# Nanobody variants against the transcriptional regulator CynR

A glycine in a short loop between two helices lay at the centre of this site on CynR, an HTH-type transcriptional regulator from Gammaproteobacteria. Having no side chain, it left the target's backbone open to close approach.

Target sequence: MLNTHHLETFKTLVETGSFTQTAQRLGLTQPAVSQHIKKLEQGLGATLLVRHGRTTELTAAGKVLVQHINELENCYARFISQWDKRIAGSKKEMDQLAVG

Starting nanobody: QVQLQESGGGLVQAGGSLRLSCTTSGFTSDLGKISWFRQAPGEEREFVGAIHLVFGSTDYADSVKGRFTISRDNAKNTFYLQMNSLKTEDTAVYYCAARDIARIDEDNPEELFYWGQGTQVTVSS

A model of the two together, with the target as the first chain:
């Protein structure tokens, strides 16, 4: 299974469109951002980014990974919703009464 | 050819509301992000907010949080900036901008944006 911290780095890079802003947002150095991407590439056996002149572009594999991350987040959101209904919702109600 | 066109600007009293539209056309690849920026006379262009189209997240400048909302048309060609509780300091030319999901810059992602022509918003006291 891919490392979730490395996936978060890749997602943030796609969202910001910037290595510098990704490093700043995640509290990483730019080399660490690049290394996270390299680790994902090693685990998948495919390049996710390619230098294209003065910019960097997602490969076809990179676009597939974007869609995979979206599905992972949807799955996680469903899990959290069920967790809140069954476990954390009851705890929140008790916590609110204590504050209240 | 990629085109963005803003509309919906105008004159509004402080405390009022206005909805801007950004119509996109000519995109054949994955459009990843729609952003709104504004520029008052004599000032630098300022980020207002953005919507990421694959992940669905939104981000807003602190100065507009809770007052402005970005949304999209179900047809996916039009994006909106709903501006509520307008203040005189919101007066500016508003621009929409779009980025291809596939393109990443080392430092400044704004160099990868396609820009609209802008629409004037004027908030009177």
């Amino acid at each position: 299974m891919l490392n979730t911290h490395h996936l978060e780095t890749f997602k943030t890079l796609v969202e910001t469109g910037s290595f510098t802003q990704t490093a700043q947002r995640l509290g990483l150095t730019q080399p660490a951002v690049s290394q996270h991407i390299k680790k994902l590439e090693q685990g998948l056996g495919a390049t996710l980014l390619v230098r294209h002149g003065r910019t960097t572009e997602l490969t076809a594999a990179g676009k597939v990974l974007v869609q995979h991350i979206n599905e992972l987040e949807n799955c996680y959101a469903r899990f959290i919703s069920q967790w809140d209904k069954r476990i954390a919702g009851s705890k929140k109600e008790m916590d609110q009464l204590a504050v209240g | 050819q990629v085109q963005l066109q803003e509309s919906g600007g105008g004159l509004v009293q402080a405390g009022g509301s206005l909805r801007l539209s950004c119509t996109t056309s000519g995109f054949t690849s994955d459009l990843g992000k729609i952003s709104w920026f504004r520029q008052a006379p004599g000032e630098e262009r300022e980020f207002v907010g953005a919507i990421h189209l694959v992940f669905g997240s939104t981000d807003y400048a602190d100065s507009v949080k809770g007052r402005f909302t970005i949304s999209r048309d179900n047809a996916k060609n039009t994006f909106y900036l709903q501006m509520n509780s307008l203040k005189t300091e919101d007066t500016a030319v508003y621009y929409c901008a779009a980025r291809d999901i596939a393109r990443i810059d080392e430092d400044n992602p704004e160099e990868l944006f396609y820009w609209g022509q802008g629409t004037q918003v004027t908030v009177s006291s």

All structures and binding effects described here were computed, and none was measured. Residues are numbered sequentially along each chain, without an antibody numbering scheme.

In the starting model, the nanobody's CDR3 loop ran past that glycine, Gly17, and formed backbone hydrogen bonds with target residues Gly17 to Thr20, Thr56 and Leu58. Its CDR2 loop rested on the target helices bearing Glu15, Val66 and Asn70. Each design was made from, and compared with, the best nanobody so far, called the parent sequence.

## Design 1: Arg103Asp + Glu106Pro

With Arg103Asp + Glu106Pro, the nanobody was predicted to bind much more weakly, and the parent sequence was kept. In CDR3, Arg103 had only grazed target Gly17 and Thr56, while the Glu106 backbone had hydrogen-bonded to target Phe19 and Thr20. The variant could not be placed reliably, so the charge reversal and proline's restricted backbone were both possible causes.

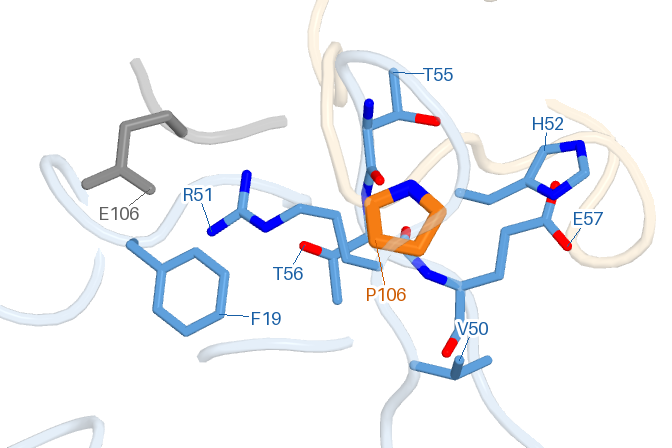
Glu106Pro is overlaid on the parent's pose near target Phe19, Arg51 and Thr56, with the old side chain gray, the new one orange and target residues blue. Here and below, any dashes link polar atoms that lie close in one sampled model; the text goes by what most predictions agree on, which may be fewer bonds.

## Design 2: Ile101Leu + Ile104Val + Asp105Ala

The CDR3 combination Ile101Leu + Ile104Val + Asp105Ala was predicted to bind much more tightly and became the parent sequence. Ile101 had rested against target Val14 and Val66, whereas leucine only brushed Val14 and Leu58. Val104 still sat against target Leu13, Gly17 and Phe19, exchanging side-chain contact with Thr56 for Ser18. Ala105 kept the backbone bonds to target Gly17 and Phe19. Removing a charge beside those bonds may have lowered the cost of shedding water, but no single mutation could be credited.

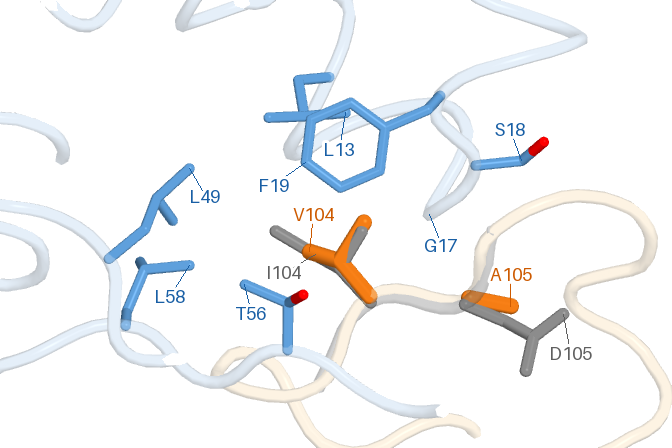
Ile104Val and Asp105Ala are shown with target Leu13, Gly17, Ser18, Phe19 and Thr56.

## Design 3: His52Val + Phe55Met + Pro109Leu

His52Val + Phe55Met + Pro109Leu gave a design predicted to bind far more weakly, and it was set aside. In CDR2, His52 had leaned on target Glu15, and Phe55 had covered target Lys11, Val14, Glu15, Val66 and Asn70. In CDR3, Pro109 had lain against target Gly17, Ser18 and Gln21. No dependable model of the complex emerged, perhaps because non-cyclic side chains fitted these surfaces less well than rings.

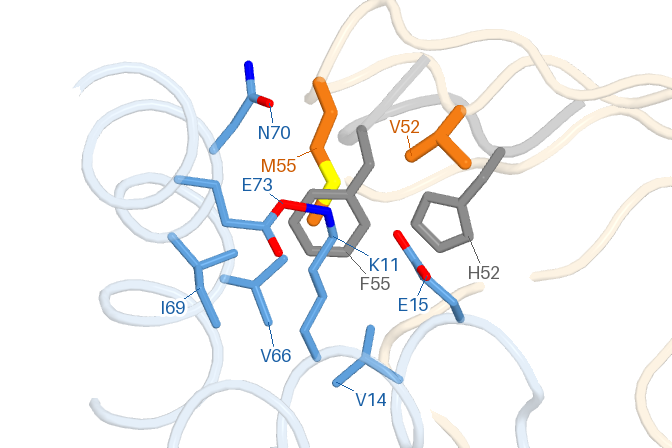
Phe55Met and His52Val appear beside target Lys11, Val14, Glu15, Val66 and Asn70.

## Design 4: Ala102Phe

The Ala102Phe variant was predicted to bind more weakly and was not kept. This CDR3 position retained its backbone bond to target Leu58, and the new ring added contact with Leu58 and Lys63. Those contacts did not explain the result, but showed that touching more of the target need not improve a prediction.

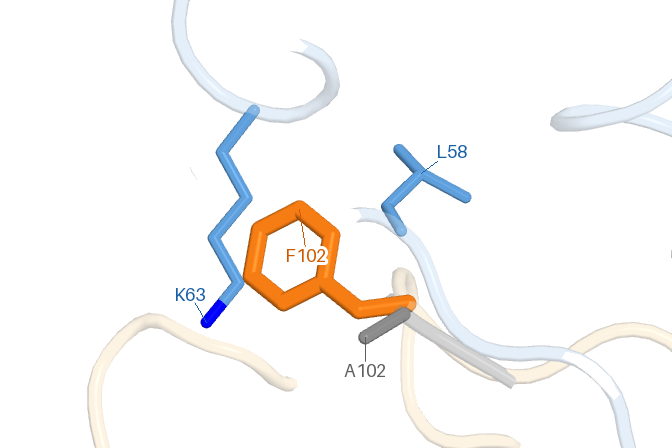
Ala102Phe is shown with target Leu58 and Lys63.

## Design 5: Val104Ile + Ala105Val

Carrying Val104Ile + Ala105Val, the nanobody was predicted to bind more tightly, and it became the parent sequence. Ile104 regained side-chain contact with target Thr56 in place of Ser18, and Val105 preserved the backbone bonds to target Gly17 and Phe19. Nearby, binder Ala102 settled against target Leu58, while binder Arg99 drew away from target Gly17. Fuller packing at 104 or valine's preference for an extended backbone at 105 could have helped.

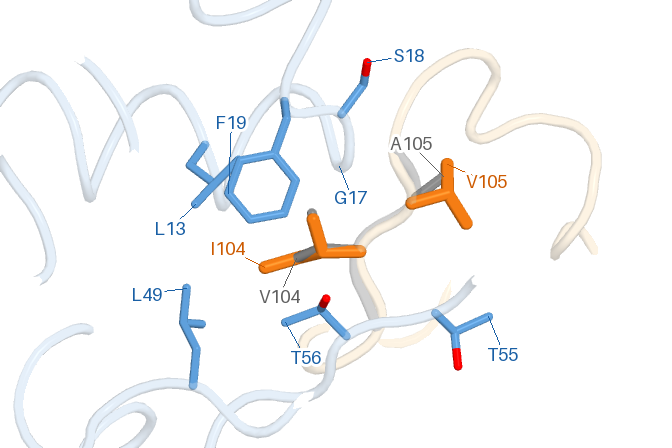
Val104Ile and Ala105Val appear among target Leu13, Gly17, Phe19 and Thr56.

## Design 6: Phe55Tyr + Arg103His

The pair Phe55Tyr + Arg103His was predicted to bind much more weakly and was dropped. Phe55 had spanned target Lys11, Val14, Glu15, Val66 and Ile69, but tyrosine met only Asn70. Binder Val54 also lost its hold on target Val66 and Asn70. His103 kept arginine's contact with target Glu57 and added a hydrogen bond. The tyrosine hydroxyl may have suited the largely nonpolar patch poorly, although it was not tested alone.

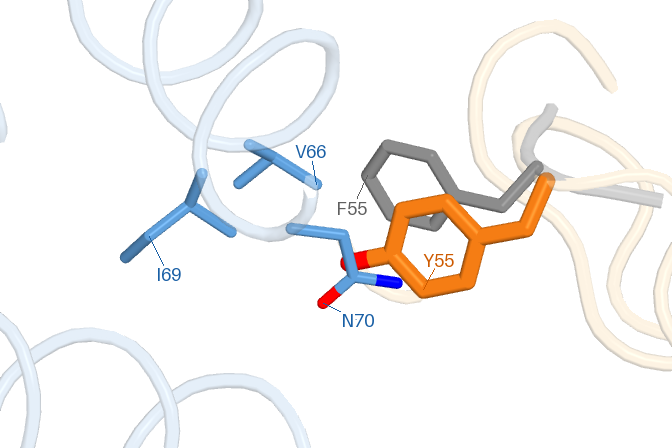
Phe55Tyr is shown near target Val66, Ile69 and Asn70, with the old binder overlaid on the new pose.

## Design 7: Ile104Val + Glu106Pro

After Ile104Val + Glu106Pro, the nanobody was predicted to bind far more weakly, so the parent sequence stood. Val104 again traded packing against target Thr56 for Ser18, and binder Ala102 lost its packing against target Leu58. Pro106 kept backbone bonds to target Phe19 and Thr20 but lost the bond to Ser18. Proline lacks both an amide hydrogen and glutamate's charge, and either could have compounded the shortening at 104.

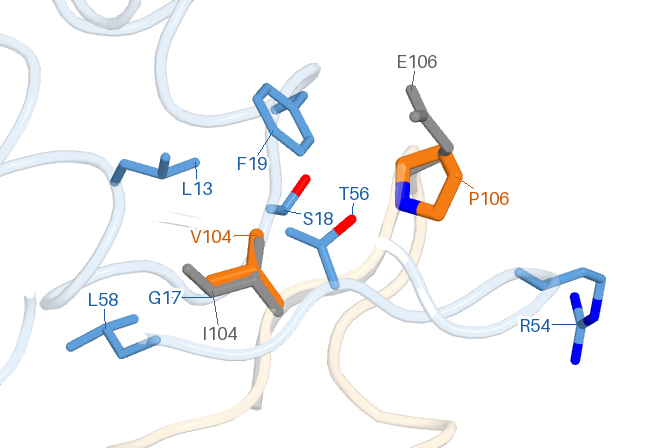
Ile104Val and Glu106Pro are drawn with target Leu13, Gly17, Ser18, Phe19 and Thr56.

## Design 8: Arg99Lys

Arg99Lys yielded a design predicted to bind more tightly, which became the parent sequence. At the start of CDR3, arginine had hydrogen-bonded to the backbone of target Val14 and Glu15. Lysine kept the positive charge but only skimmed target Gly17, and binder Ala102 no longer pressed against target Leu58. These lost contacts did not account for the gain.

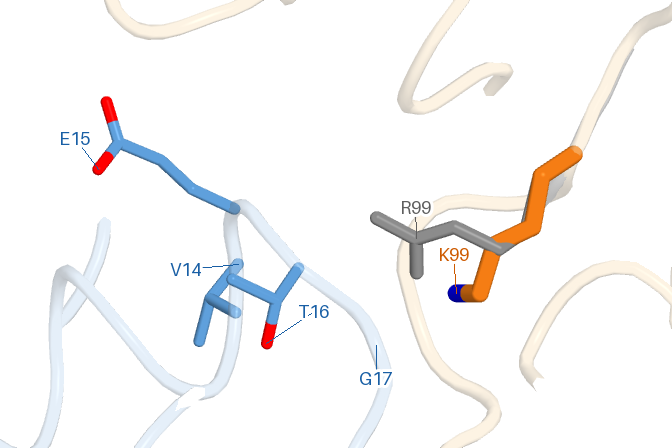
Arg99Lys is shown beside target Val14, Glu15, Thr16 and Gly17.

## Design 9: Ala102Ser + Val105Asp + Pro109Leu

The Ala102Ser + Val105Asp + Pro109Leu design was predicted to bind much more weakly and went no further. Ser102 held the backbone bond to target Leu58, but Asp105 lost the bond to target Phe19, and Leu109 left proline's seat on target Thr16, Gly17, Ser18 and Gln21. Binder Glu106 and Asp107 also lost backbone bonds. New salt bridges, from binder Asp59 to target Arg25 and binder Arg103 to target Glu57, apparently could not offset this loosening of CDR3.

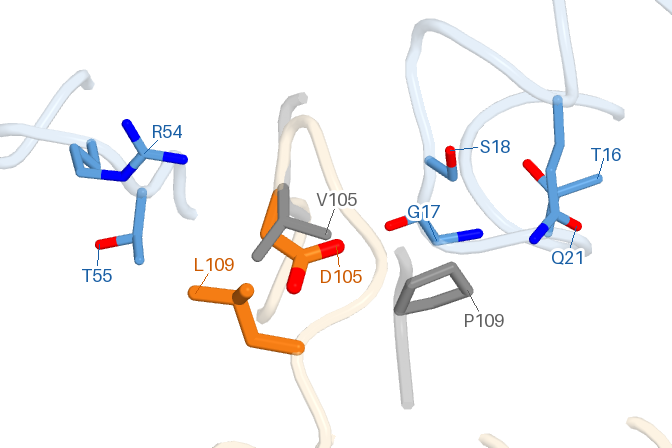
Val105Asp and Pro109Leu appear with target Thr16, Gly17, Ser18 and Gln21.

## Design 10: Arg103Gln + Ile104Tyr + Pro109Tyr

With Arg103Gln + Ile104Tyr + Pro109Tyr, the nanobody was predicted to bind far more weakly, and the mutations were discarded. Arg103 had made only glancing contacts, whereas Ile104 and Pro109 had both fitted closely around target Gly17. Tyrosines may have been too bulky there, but the variant gave no trustworthy structure in which to check this.

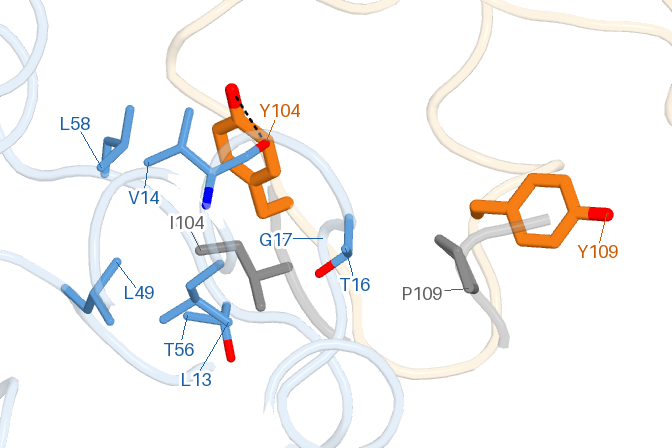
Ile104Tyr and Pro109Tyr are shown with target Leu13, Thr16, Gly17 and Thr56.

## Design 11: Ile104Leu + Glu106Arg

Ile104Leu + Glu106Arg was predicted to bind much more weakly, leaving the parent sequence in place. Leucine, branched differently from isoleucine, kept contact with target Leu13, Gly17 and Thr56 but lost Phe19. Arg106 retained the backbone bonds and lay against target Phe19, yet brought its positive charge close to target Arg51. Poorer fit, repulsion or both may have been responsible.

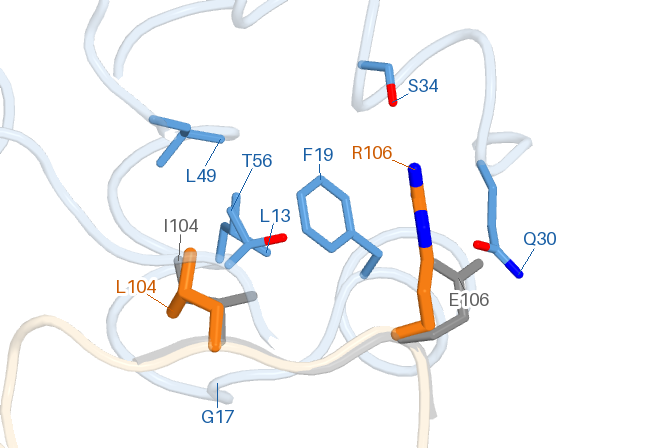
Ile104Leu and Glu106Arg appear near target Leu13, Gly17, Phe19, Gln30 and Thr56.

## Design 12: Pro109Thr

The single mutant Pro109Thr was predicted to bind far more weakly and was not retained. The proline ring had rested on target Thr16, Gly17, Ser18 and Gln21, whereas threonine found no lasting contact. A hydrogen bond from binder Lys33 to the backbone of target Thr16 did not compensate. Proline probably supplied both a fitting surface and a constraint on the shape of CDR3.

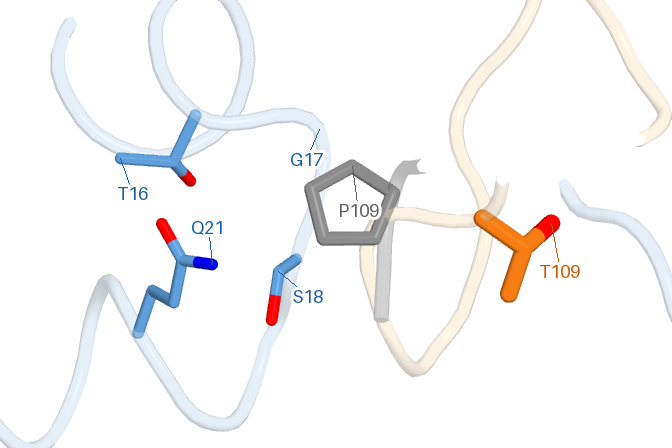
Pro109Thr is drawn with target Thr16, Gly17, Ser18 and Gln21.

## Design 13: Val54Leu + Asp59Asn

In CDR2, Val54Leu + Asp59Asn produced a design predicted to bind much more weakly, and the parent sequence remained. Val54 had nestled against target Val66 and Asn70, while leucine made only a backbone hydrogen bond to Asn70. Asn59 lost aspartate's light touch on target Arg25. Lost packing and lost charge attraction were both plausible causes.

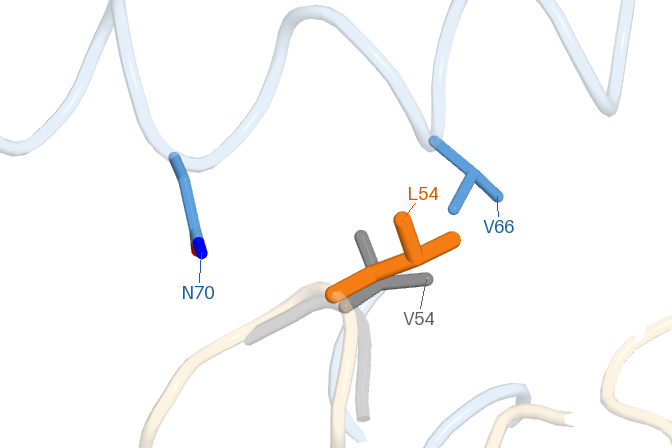
Val54Leu is shown beside target Val66 and Asn70.

## Design 14: His52Asn + Val54Lys + Pro109Met

Bearing His52Asn + Val54Lys + Pro109Met, the nanobody was predicted to bind far more weakly and was set aside. Close packing faded to marginal contact at each position: Asn52 with target Glu15, Lys54 with target Val66 and Asn70, and Met109 with target Ser18 and Gln21. Binder Asp107 also lost its bonds to target Ser18 and Thr20. New contacts from binder Lys99 and Val105 seemingly could not make up for losses in both loops.

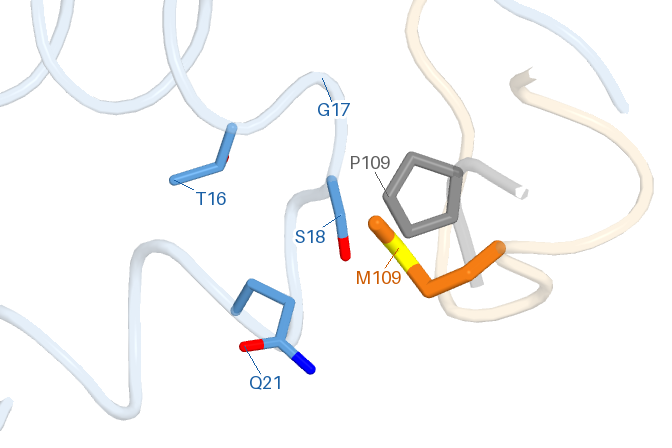
Pro109Met appears with target Thr16, Gly17, Ser18 and Gln21.

## Design 15: Ile104Met + Leu112Asn

The CDR3 pair Ile104Met + Leu112Asn was predicted to bind much more weakly and was dropped. Met104 merely brushed target Val14 and Gly17, giving up isoleucine's packing and its backbone bond to target Thr56. Asn112 lost a faint contact with target Thr55. The nanobody shifted, gaining a salt bridge from its Asp30 to target Lys63 but losing the backbone bonds of its Val105. Flexible methionine may have anchored the loop poorly, though a role for Asn112 could not be excluded.

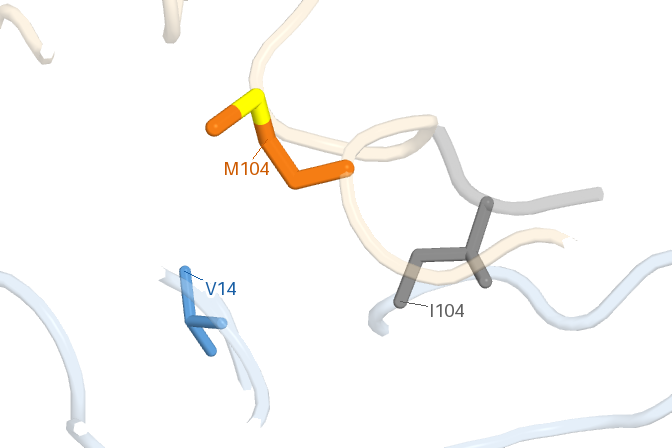
Ile104Met is shown near target Val14, with the old binder overlaid on the new pose.

## Design 16: Glu106Gly

With Glu106Gly, the design was predicted to bind far more weakly, and the parent sequence was kept. Glycine maintained backbone bonding to target Thr20 but lost it to Ser18 and Phe19, and binder Pro109 slipped off target Thr16. Although glutamate had bonded through its backbone, its side chain appeared to matter, perhaps by limiting flexibility or by placing negative charge near target Arg51.

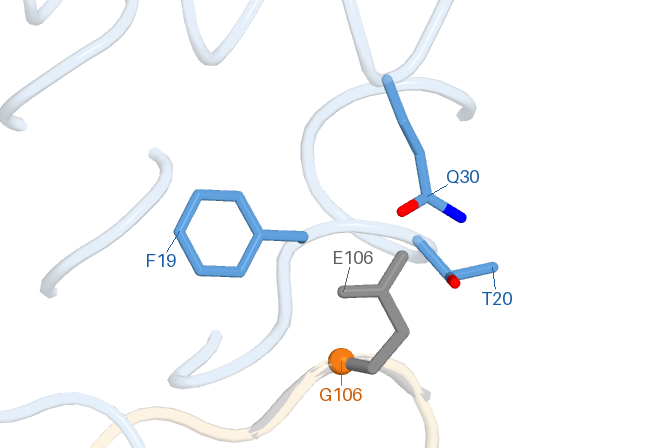
Glu106Gly is drawn with target Phe19, Thr20 and Gln30.

## Design 17: Lys99His + Glu106Gln + Pro109Leu

Lys99His + Glu106Gln + Pro109Leu was predicted to bind much more weakly and was not adopted. His99, like lysine, hardly met the target. Gln106 kept the backbone bonds, adding contact with target Phe19 and a hydrogen bond to target Gln30. Leu109, however, reached only target Gly17, and binder Val54 and Phe55 lost contact with target Asn70. Removal of the proline was a likely contributor, given the result for Pro109Thr.

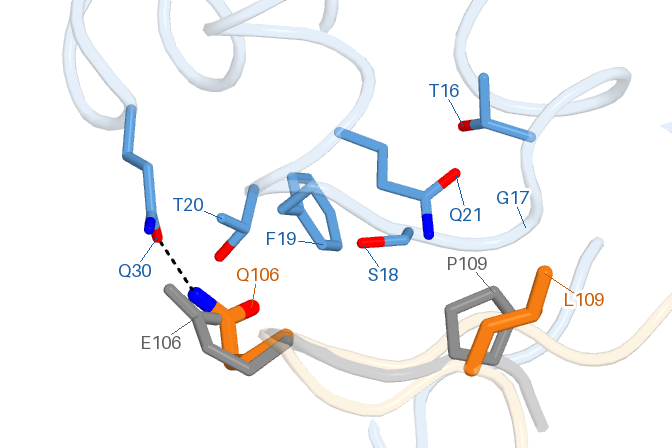
Glu106Gln and Pro109Leu appear with target Gly17, Ser18, Phe19, Thr20, Gln21 and Gln30.

## The resulting nanobody

Design 8 ranked highest overall. It differed from the start by Arg99Lys + Ile101Leu + Asp105Val and was predicted to bind much more tightly, with a confidently modelled interface.

Final sequence: QVQLQESGGGLVQAGGSLRLSCTTSGFTSDLGKISWFRQAPGEEREFVGAIHLVFGSTDYADSVKGRFTISRDNAKNTFYLQMNSLKTEDTAVYYCAAKDLARIVEDNPEELFYWGQGTQVTVSS

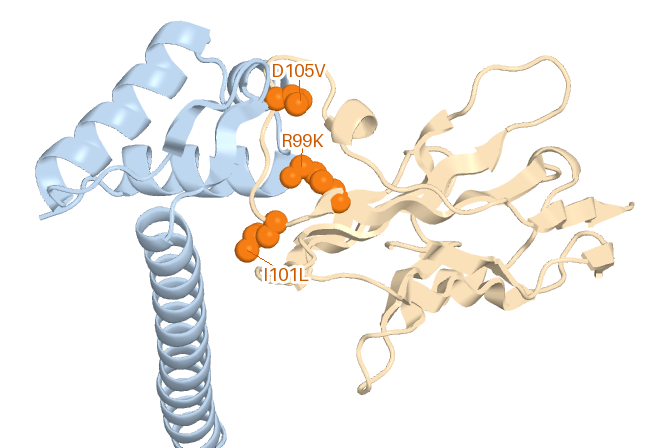
The whole final complex is shown with the target pale blue, the binder pale orange and the side chains that differ from the start as orange spheres.

## What CynR wanted from a binder

The predictions favored a CDR3 whose backbone paired with the target's, with binder positions 102 and 104 bonding to target Leu58 and Thr56, and positions 105 to 107 following target Gly17 to Thr20. The preferred side chains were a small alanine at 102, a branched isoleucine at 104 against target Leu13 and Phe19, a compact nonpolar residue at 105, glutamate at 106 and proline at 109. Lysine was preferred to arginine at 99. Single mutations supported the choices at 99, 102, 106 and 109, while the others rested on combinations.

On the target helices, the predictions favored keeping binder His52 against target Glu15, and nonpolar Val54 and Phe55 around target Val66, again judging from combined mutations. They argued against replacing binder Pro109 or Glu106, placing aromatic bulk at 102 or 104, putting aspartate at 105, or adding polarity at 54 or 55. Extra hydrogen bonds and salt bridges elsewhere did not rescue predicted binding once the close fit around target Gly17 was lost.